# Side-chain replacements in a minibinder for a Bursaphelenchus galectin

The target was a galectin from Bursaphelenchus, possibly a single domain of the protein.

Target sequence: MGHNFEYTNPQLPFSLPTAGGLDVNAVIDIRGRLDNRTSEDFVINLSDGDDIALHVKVRFERNRQNIAFNSFEKGKWKKEVTKDVKLHNNDPAHLVVRVTEKGYFILFNGSHLGDFEHRLPAKHIQQFDLMGGIRVESLKLENFPHVEGMRHY

Starting binder sequence: MIKKVRFLDTDDPELNDLLPPIARVVRRQSRRIERRTREFTVRDRRGIRYRYRNRRGGQRLEVTAPSGRTFRFRLIDAPFGTLYLPRVR

The two are predicted to dock like this:
Amino acid sequence: MGHNFEYTNPQLPFSLPTAGGLDVNAVIDIRGRLDNRTSEDFVINLSDGDDIALHVKVRFERNRQNIAFNSFEKGKWKKEVTKDVKLHNNDPAHLVVRVTEKGYFILFNGSHLGDFEHRLPAKHIQQFDLMGGIRVESLKLENFPHVEGMRHY
Amino acid sequence: MIKKVRFLDTDDPELNDLLPPIARVVRRQSRRIERRTREFTVRDRRGIRYRYRNRRGGQRLEVTAPSGRTFRFRLIDAPFGTLYLPRVR
């Protein structure tokens, strides 16, 4: 049984437990603006302990602009998938990640960046993290596991 | 207590091999890191040197590989016992 959550202007780093893992059609929808004041990339992680099933990194420096997907397994980064995208500070950012049977369907600003195949089981994901160089206006989570103490409207 | 260690901007192959020992040292030193110790230095049996400093710009960790290359990180606290270590360029 999945639940929906919405956060307006959440403070970063934002973290949420996902006990029981993520099911197919779990959705992460992030809207905001890229923000270089901390000199950090915009990052989300779907993780199980020290393992990261999906790492998404949005780089928007003047001399390096791309969006990267990877996993972190047994203490090491694995093979990165990188998509070149023109990005600048203060650009709008709309990142959507949907869990599929084969992996993760990833949209950025209306464009399908690609699919990242499951390297680790989505049912083992226990934490969602959102941090770095973005001022988040809206965070929506769909079909997520229930988290004790969270308000649902 | 630090339960989870997250590395960022660590796509260098030499550094990737160092991430497990870095994570172990960060965990072993979690009390010092949590109480905001001013500085400490640790060396492991592999010859890797770990220099921690907490200054006005925040907590930093400098790791010197046996090759002599140095990698620097910020330490950023996150909820649920998570510590992020983004590499400083």

Nothing was measured in the lab: all structures and effects on binding were predicted by a model.

## Trial 1: P86S

Binder Pro86, in strand 6, had no steady contact with the target. With P86S, the binder was predicted to hold the target about as firmly as before. Serine found no stable partner either, which probably explained the tie. Elsewhere, binder Lys4 and Thr82 each lost an interaction with target Gln127, at no evident cost. The starting design remained the current lead.

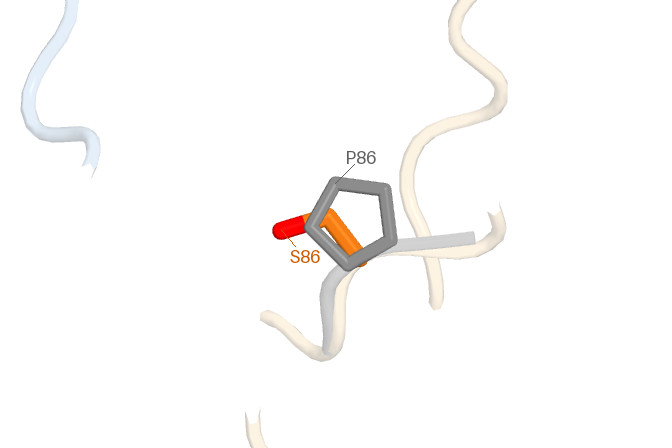
P86S, with no target residue near enough to draw; the close-ups show old side chains in gray, new ones in orange and target residues in blue. Only one of the repeated predictions is pictured each time, with dashes for its possible hydrogen bonds; some don't hold up in repeat predictions, and the text doesn't count them.

## Trial 2: R6E

Binder Arg6, in strand 1, hydrogen-bonded to target Ser47 and the Gly49 backbone, formed a salt bridge with Asp50 and lay against Ile52. With R6E, predicted affinity fell sharply, and the replacement was dropped. The variant could not be placed reliably on the target. Glutamate probably failed because it lacked arginine's hydrogen-bond donors and brought a negative charge near Asp50.

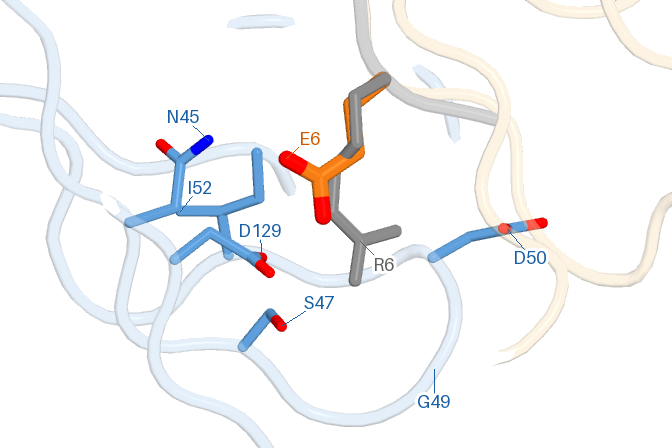
R6E overlaid on the earlier design's pose, near target Ser47, Gly49, Asp50, Ile52 and Asp129.

## Trial 3: L19F

Binder Leu19, in helix 1, rested against target Phe72. L19F was a downgrade to predicted binding and was not kept. The model found no convincing arrangement for the complex. Although aromatic rings often pair well, a rigid phenyl group may have been too bulky for the space beside Phe72.

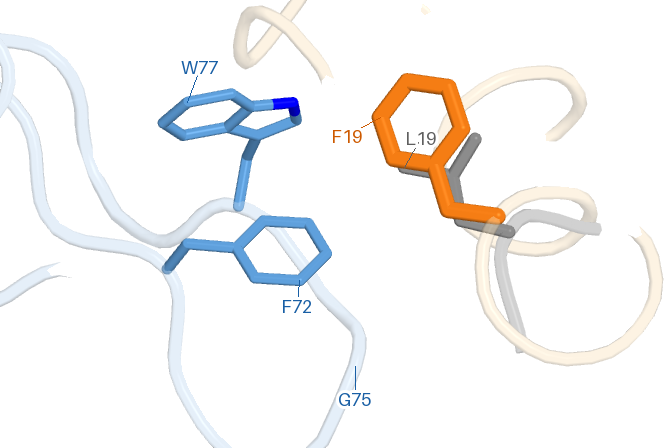
L19F overlaid on the earlier design's pose, with target Phe72, Gly75 and Trp77.

## Trial 4: A78I

Binder Ala78, in strand 5, touched target Pro13. With A78I, the binder was expected to hold the target far less firmly, so alanine stayed. The variant's position on the target was uncertain. A methyl group can sit very close to a proline ring, and branched isoleucine plausibly forced the two surfaces apart.

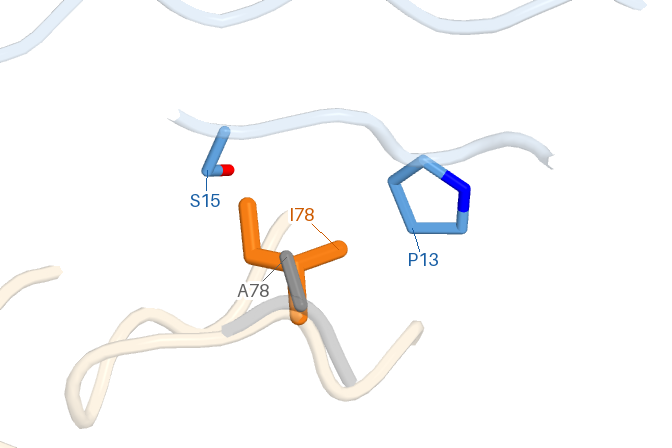
A78I superimposed on the earlier design's pose, beside target Pro13 and Ser15.

## Trial 5: T82E

Binder Thr82, in strand 6, hydrogen-bonded to target Gln127. With T82E, computed affinity fell, and the current lead was unchanged. No dependable binding geometry emerged. That hydrogen bond had vanished harmlessly in trial 1, so the likelier problem was glutamate's extra length or its charge near target Asp129.

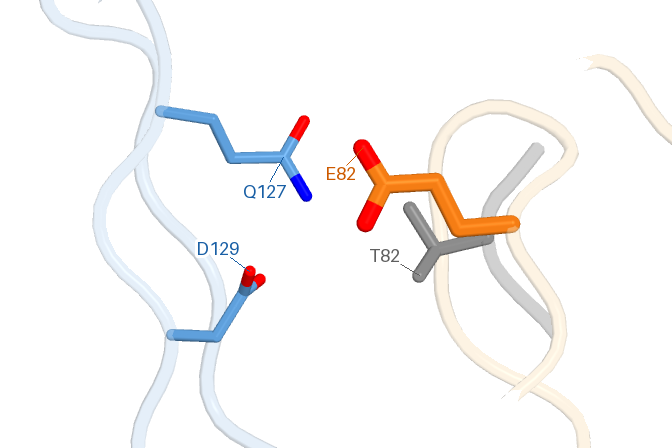
T82E superimposed on the earlier design's pose, with target Gln127 and Asp129.

## Trial 6: F80G

Binder Phe80, in a loop, lay across Ser15 and Pro17 of a target strand. F80G amounted to a large downgrade in predicted binding and was discarded. The model could not settle on how this variant docked. Glycine removed the ring that had covered this patch and probably loosened the loop too, though the two effects could not be separated.

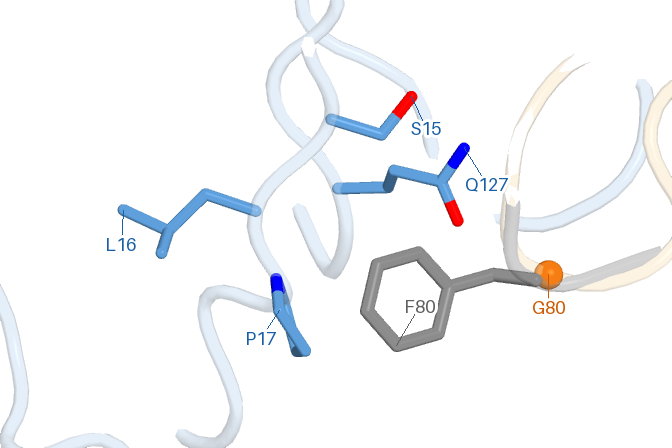
F80G overlaid on the earlier design's pose, near target Ser15, Leu16, Pro17 and Gln127.

## Trial 7: R74E

Binder Arg74, in strand 5, formed a salt bridge with Glu40 in a target loop. With R74E, the binder was predicted to grip the target much more weakly, so arginine was retained. The modelled complex was too uncertain to yield contacts. The charge reversal presumably turned attraction to Glu40 into repulsion.

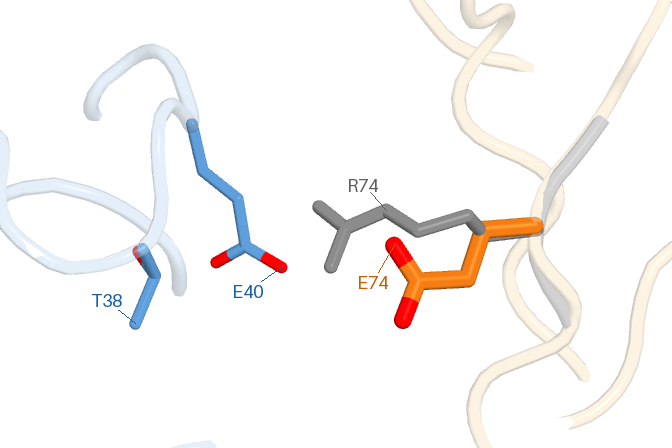
R74E laid onto the earlier design's pose, with target Thr38 and Glu40.

## Trial 8: L19N

Binder Leu19 still sat against target Phe72. With L19N, predicted affinity rose greatly, and this variant became the current lead.

Asn19 kept the contact with Phe72, while the binder loop after strand 1 changed partners. Binder Leu8 and Asp9 gained backbone hydrogen bonds to target Lys57 and Trp77, respectively, and binder Thr10 switched its hydrogen bond from Trp77 to Arg59. Asp9 gave up its salt bridge with Lys57 but also escaped the like charge of target Asp41. Since phenylalanine had fared worse here, a compact, polar side chain may have let the neighboring loop settle more favorably.

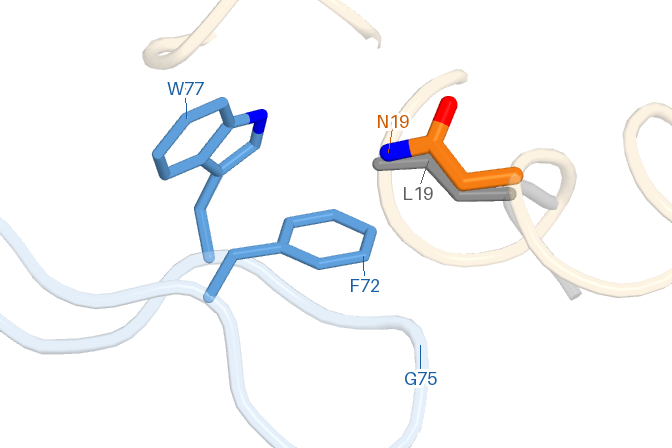
L19N with target Phe72, Gly75 and Trp77.

## Trial 9: P20L

Binder Pro20, in helix 1, touched Gly75 in a target loop. P20L was an upgrade to predicted binding and joined L19N in the current lead. Leu20 reached both Lys74 and Gly75, and binder Asn19 now nestled against Gly75 and hydrogen-bonded to its backbone. Leucine's longer nonpolar side chain probably covered the loop better, and removing proline may also have relaxed the helix.

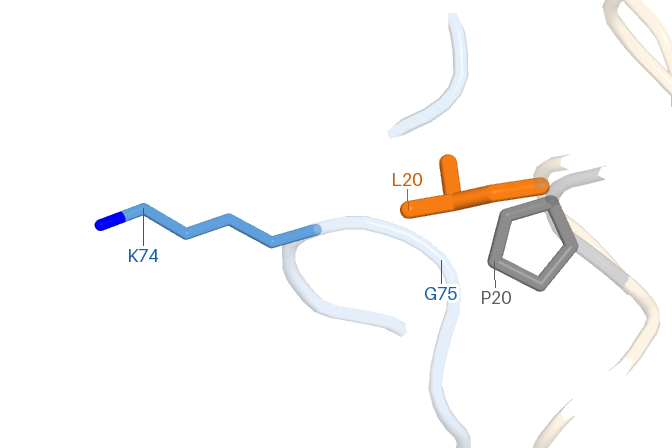
P20L beside target Lys74 and Gly75.

## Trial 10: K4R

Binder Lys4, in strand 1, lay against target Gly49 and Gln127 and hydrogen-bonded to the latter. With K4R, the binder was expected to hold the target about as firmly, so lysine stayed. Arg4 touched the same residues without the hydrogen bond. Binder Leu8, Asp9 and Asn19 also lost interactions with target Val43, Trp77 and Gly75, respectively. Either long, positive side chain seemed adequate, though the contacts did not explain why these losses cost so little.

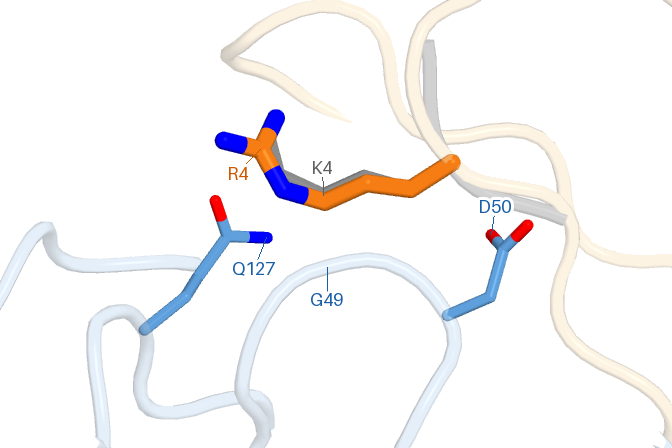
K4R among target Gly49, Asp50 and Gln127.

## Trial 11: V5L

Binder Val5, in strand 1, made a backbone hydrogen bond to target Asp50. With V5L, computed affinity stayed about where it was, and the replacement was not adopted. Leu5 preserved the bond, probably because a main-chain interaction depends little on such a conservative swap. Binder Tyr84 gained contact with target Pro13, while binder Leu8 and Pro79 drew away from target Val43 and Ser15, respectively.

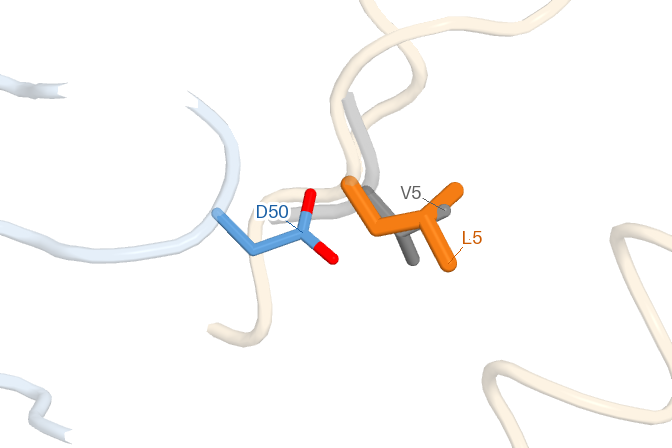
V5L next to target Asp50.

## Trial 12: D17E

Binder Asp17, in helix 1, formed a salt bridge with target Lys76. D17E was essentially neutral for predicted binding, leaving the current lead in place. Glu17 made the same salt bridge. Lysine's flexible side chain could presumably meet a carboxylate at either length.

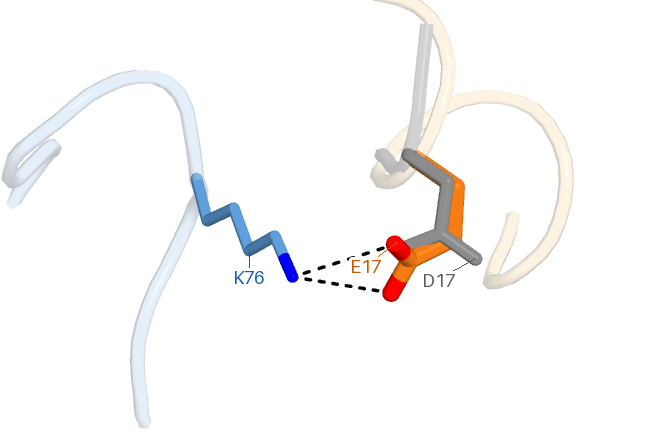
D17E with target Lys76.

## Trial 13: F7P

Binder Phe7, in strand 1, leaned on target Phe72. With F7P, the binder was predicted to hold the target far less firmly, and phenylalanine was kept.

Pro7 nevertheless touched Ile52, Phe72 and Trp77. Binder Arg6 gained contact with target Met131, and binder Leu8 and Asp9 formed hydrogen bonds to target Trp77 and His55, respectively. However, binder Val5 lost its backbone bond to Asp50, and Arg6 lost its bonds to Ser47 and Gly49. Proline, with a constrained backbone and no amide hydrogen, likely distorted the strand, and the new contacts apparently could not compensate.

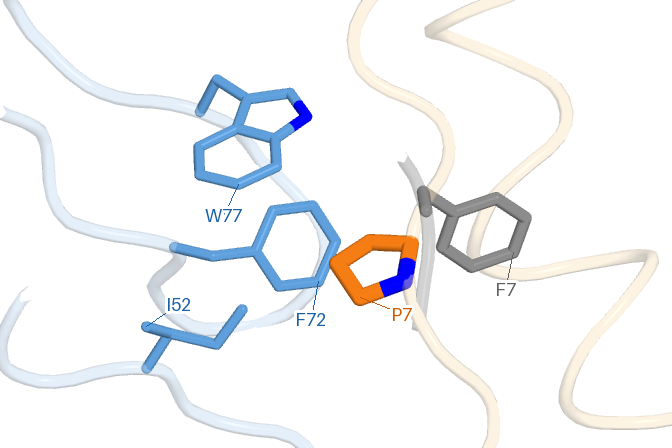
F7P with target Ile52, Phe72 and Trp77.

## Trial 14: P86S

In the current lead, binder Pro86 only grazed target Glu40. With P86S, predicted affinity rose, and the replacement was carried forward alongside L19N and P20L.

Ser86 hydrogen-bonded to Glu40, which proline's side chain could not do. Binder Tyr84 also gained contact with target Pro13, while binder Leu8 lost touch with Val43. The same replacement had been neutral in trial 1, so the intervening changes had probably shifted the binder enough to put the hydroxyl within reach of Glu40.

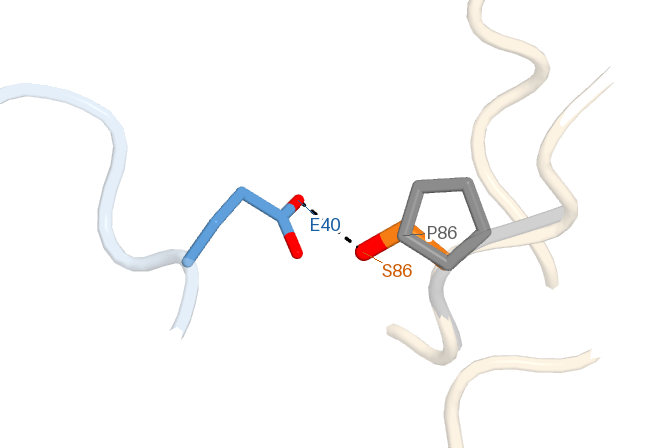
P86S beside target Glu40.

## Trial 15: L20H

Binder Leu20 covered target Lys74 and Gly75. L20H was a downgrade to expected binding, so leucine stayed. His20 merely brushed Gly75, and binder Asn19 no longer nestled against that residue. The flat, polar ring seemed to fit this loop less well than leucine. Histidine also lacks proline's backbone constraint, which suggested that leucine's earlier gain owed something to its own side chain.

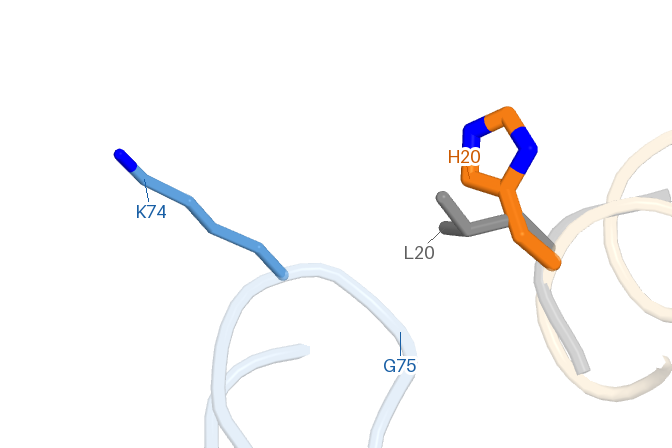
L20H near target Lys74 and Gly75.

## Trial 16: L8M

Binder Leu8, in a loop, touched target Met131 and made a backbone hydrogen bond to Lys57. With L8M, the binder was modelled as holding the target about as firmly, and the current lead stood. Met8 kept both interactions and also reached Val43. That contact had disappeared in trial 14 even as the design improved, so it probably contributed little.

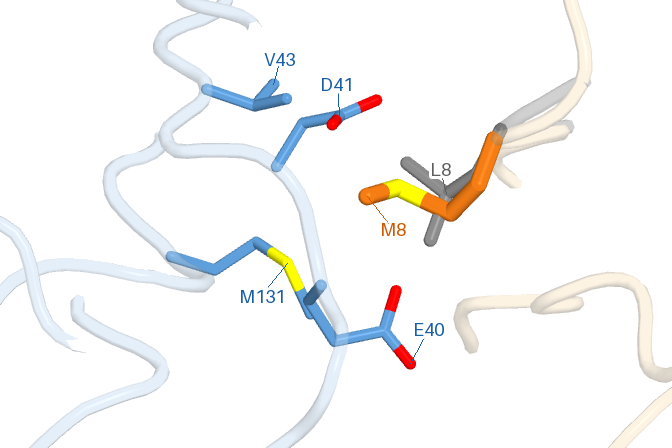
L8M with target Glu40, Asp41, Val43 and Met131.

## Trial 17: R27F

Binder Arg27, in helix 1, formed a salt bridge with target Asp50. With R27F, predicted affinity dropped steeply, and the replacement was rejected. The model gave no trustworthy placement for this variant. Phenylalanine could not pair with the carboxylate and probably left a bulky nonpolar ring facing a charged loop.

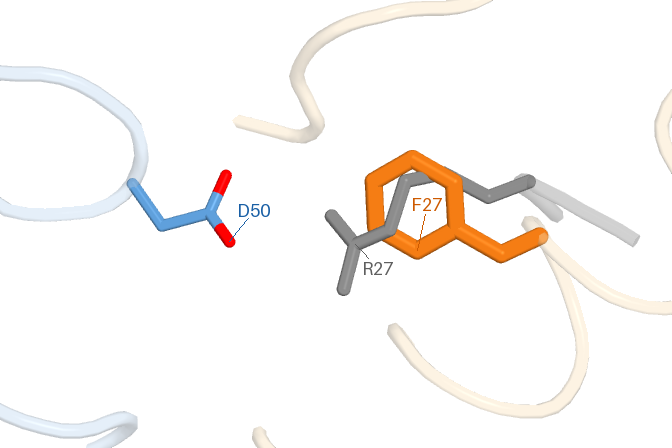
R27F overlaid on the earlier design's pose, beside target Asp50.

## The final design and what this target favored

The best design came from trial 14 and carried L19N, P20L and P86S. It was predicted to bind far better than the starting design, with a confidently modelled interface.

Final binder sequence: MIKKVRFLDTDDPELNDLNLPIARVVRRQSRRIERRTREFTVRDRRGIRYRYRNRRGGQRLEVTAPSGRTFRFRLIDAPFGTLYLSRVR

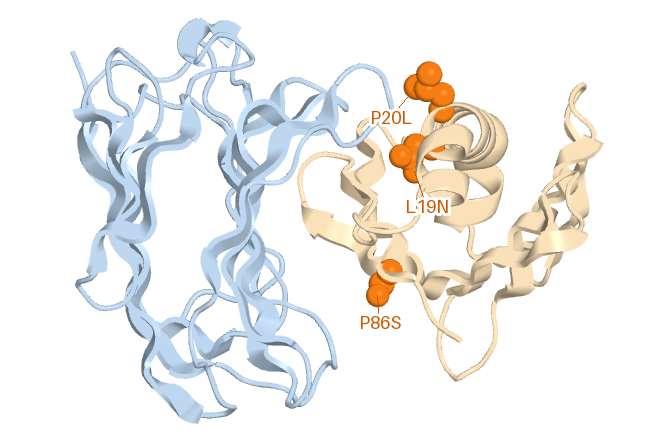
The whole final complex, with the target in pale blue, the binder in pale orange and the side chains that differ from the start as orange spheres.

The predictions favored positive charge facing the target's acidic residues. In the final model, binder Arg27 paired with Asp50, Arg74 with Glu40, and Arg6 with Asp129 in place of its original partner, Asp50. Arg6 also kept its hydrogen bonds to Ser47 and Gly49. Ser86 supplied a small hydrogen-bond donor for Glu40, which helped only in the later design.

Around target Phe72, Lys74 and Gly75, the model preferred phenylalanine at binder position 7, compact, polar asparagine at 19 and aliphatic leucine at 20. Along target Pro13 to Pro17, it favored small alanine at binder position 78 and an aromatic ring at 80. Conservative swaps at binder positions 4, 5, 8 and 17 made little predicted difference.

The changes to avoid in the binder, according to the predictions, were glutamate at 6, 74 or 82, phenylalanine at 27, added bulk at 19 or 78, histidine at 20, glycine at 80 and proline at 7 in strand 1.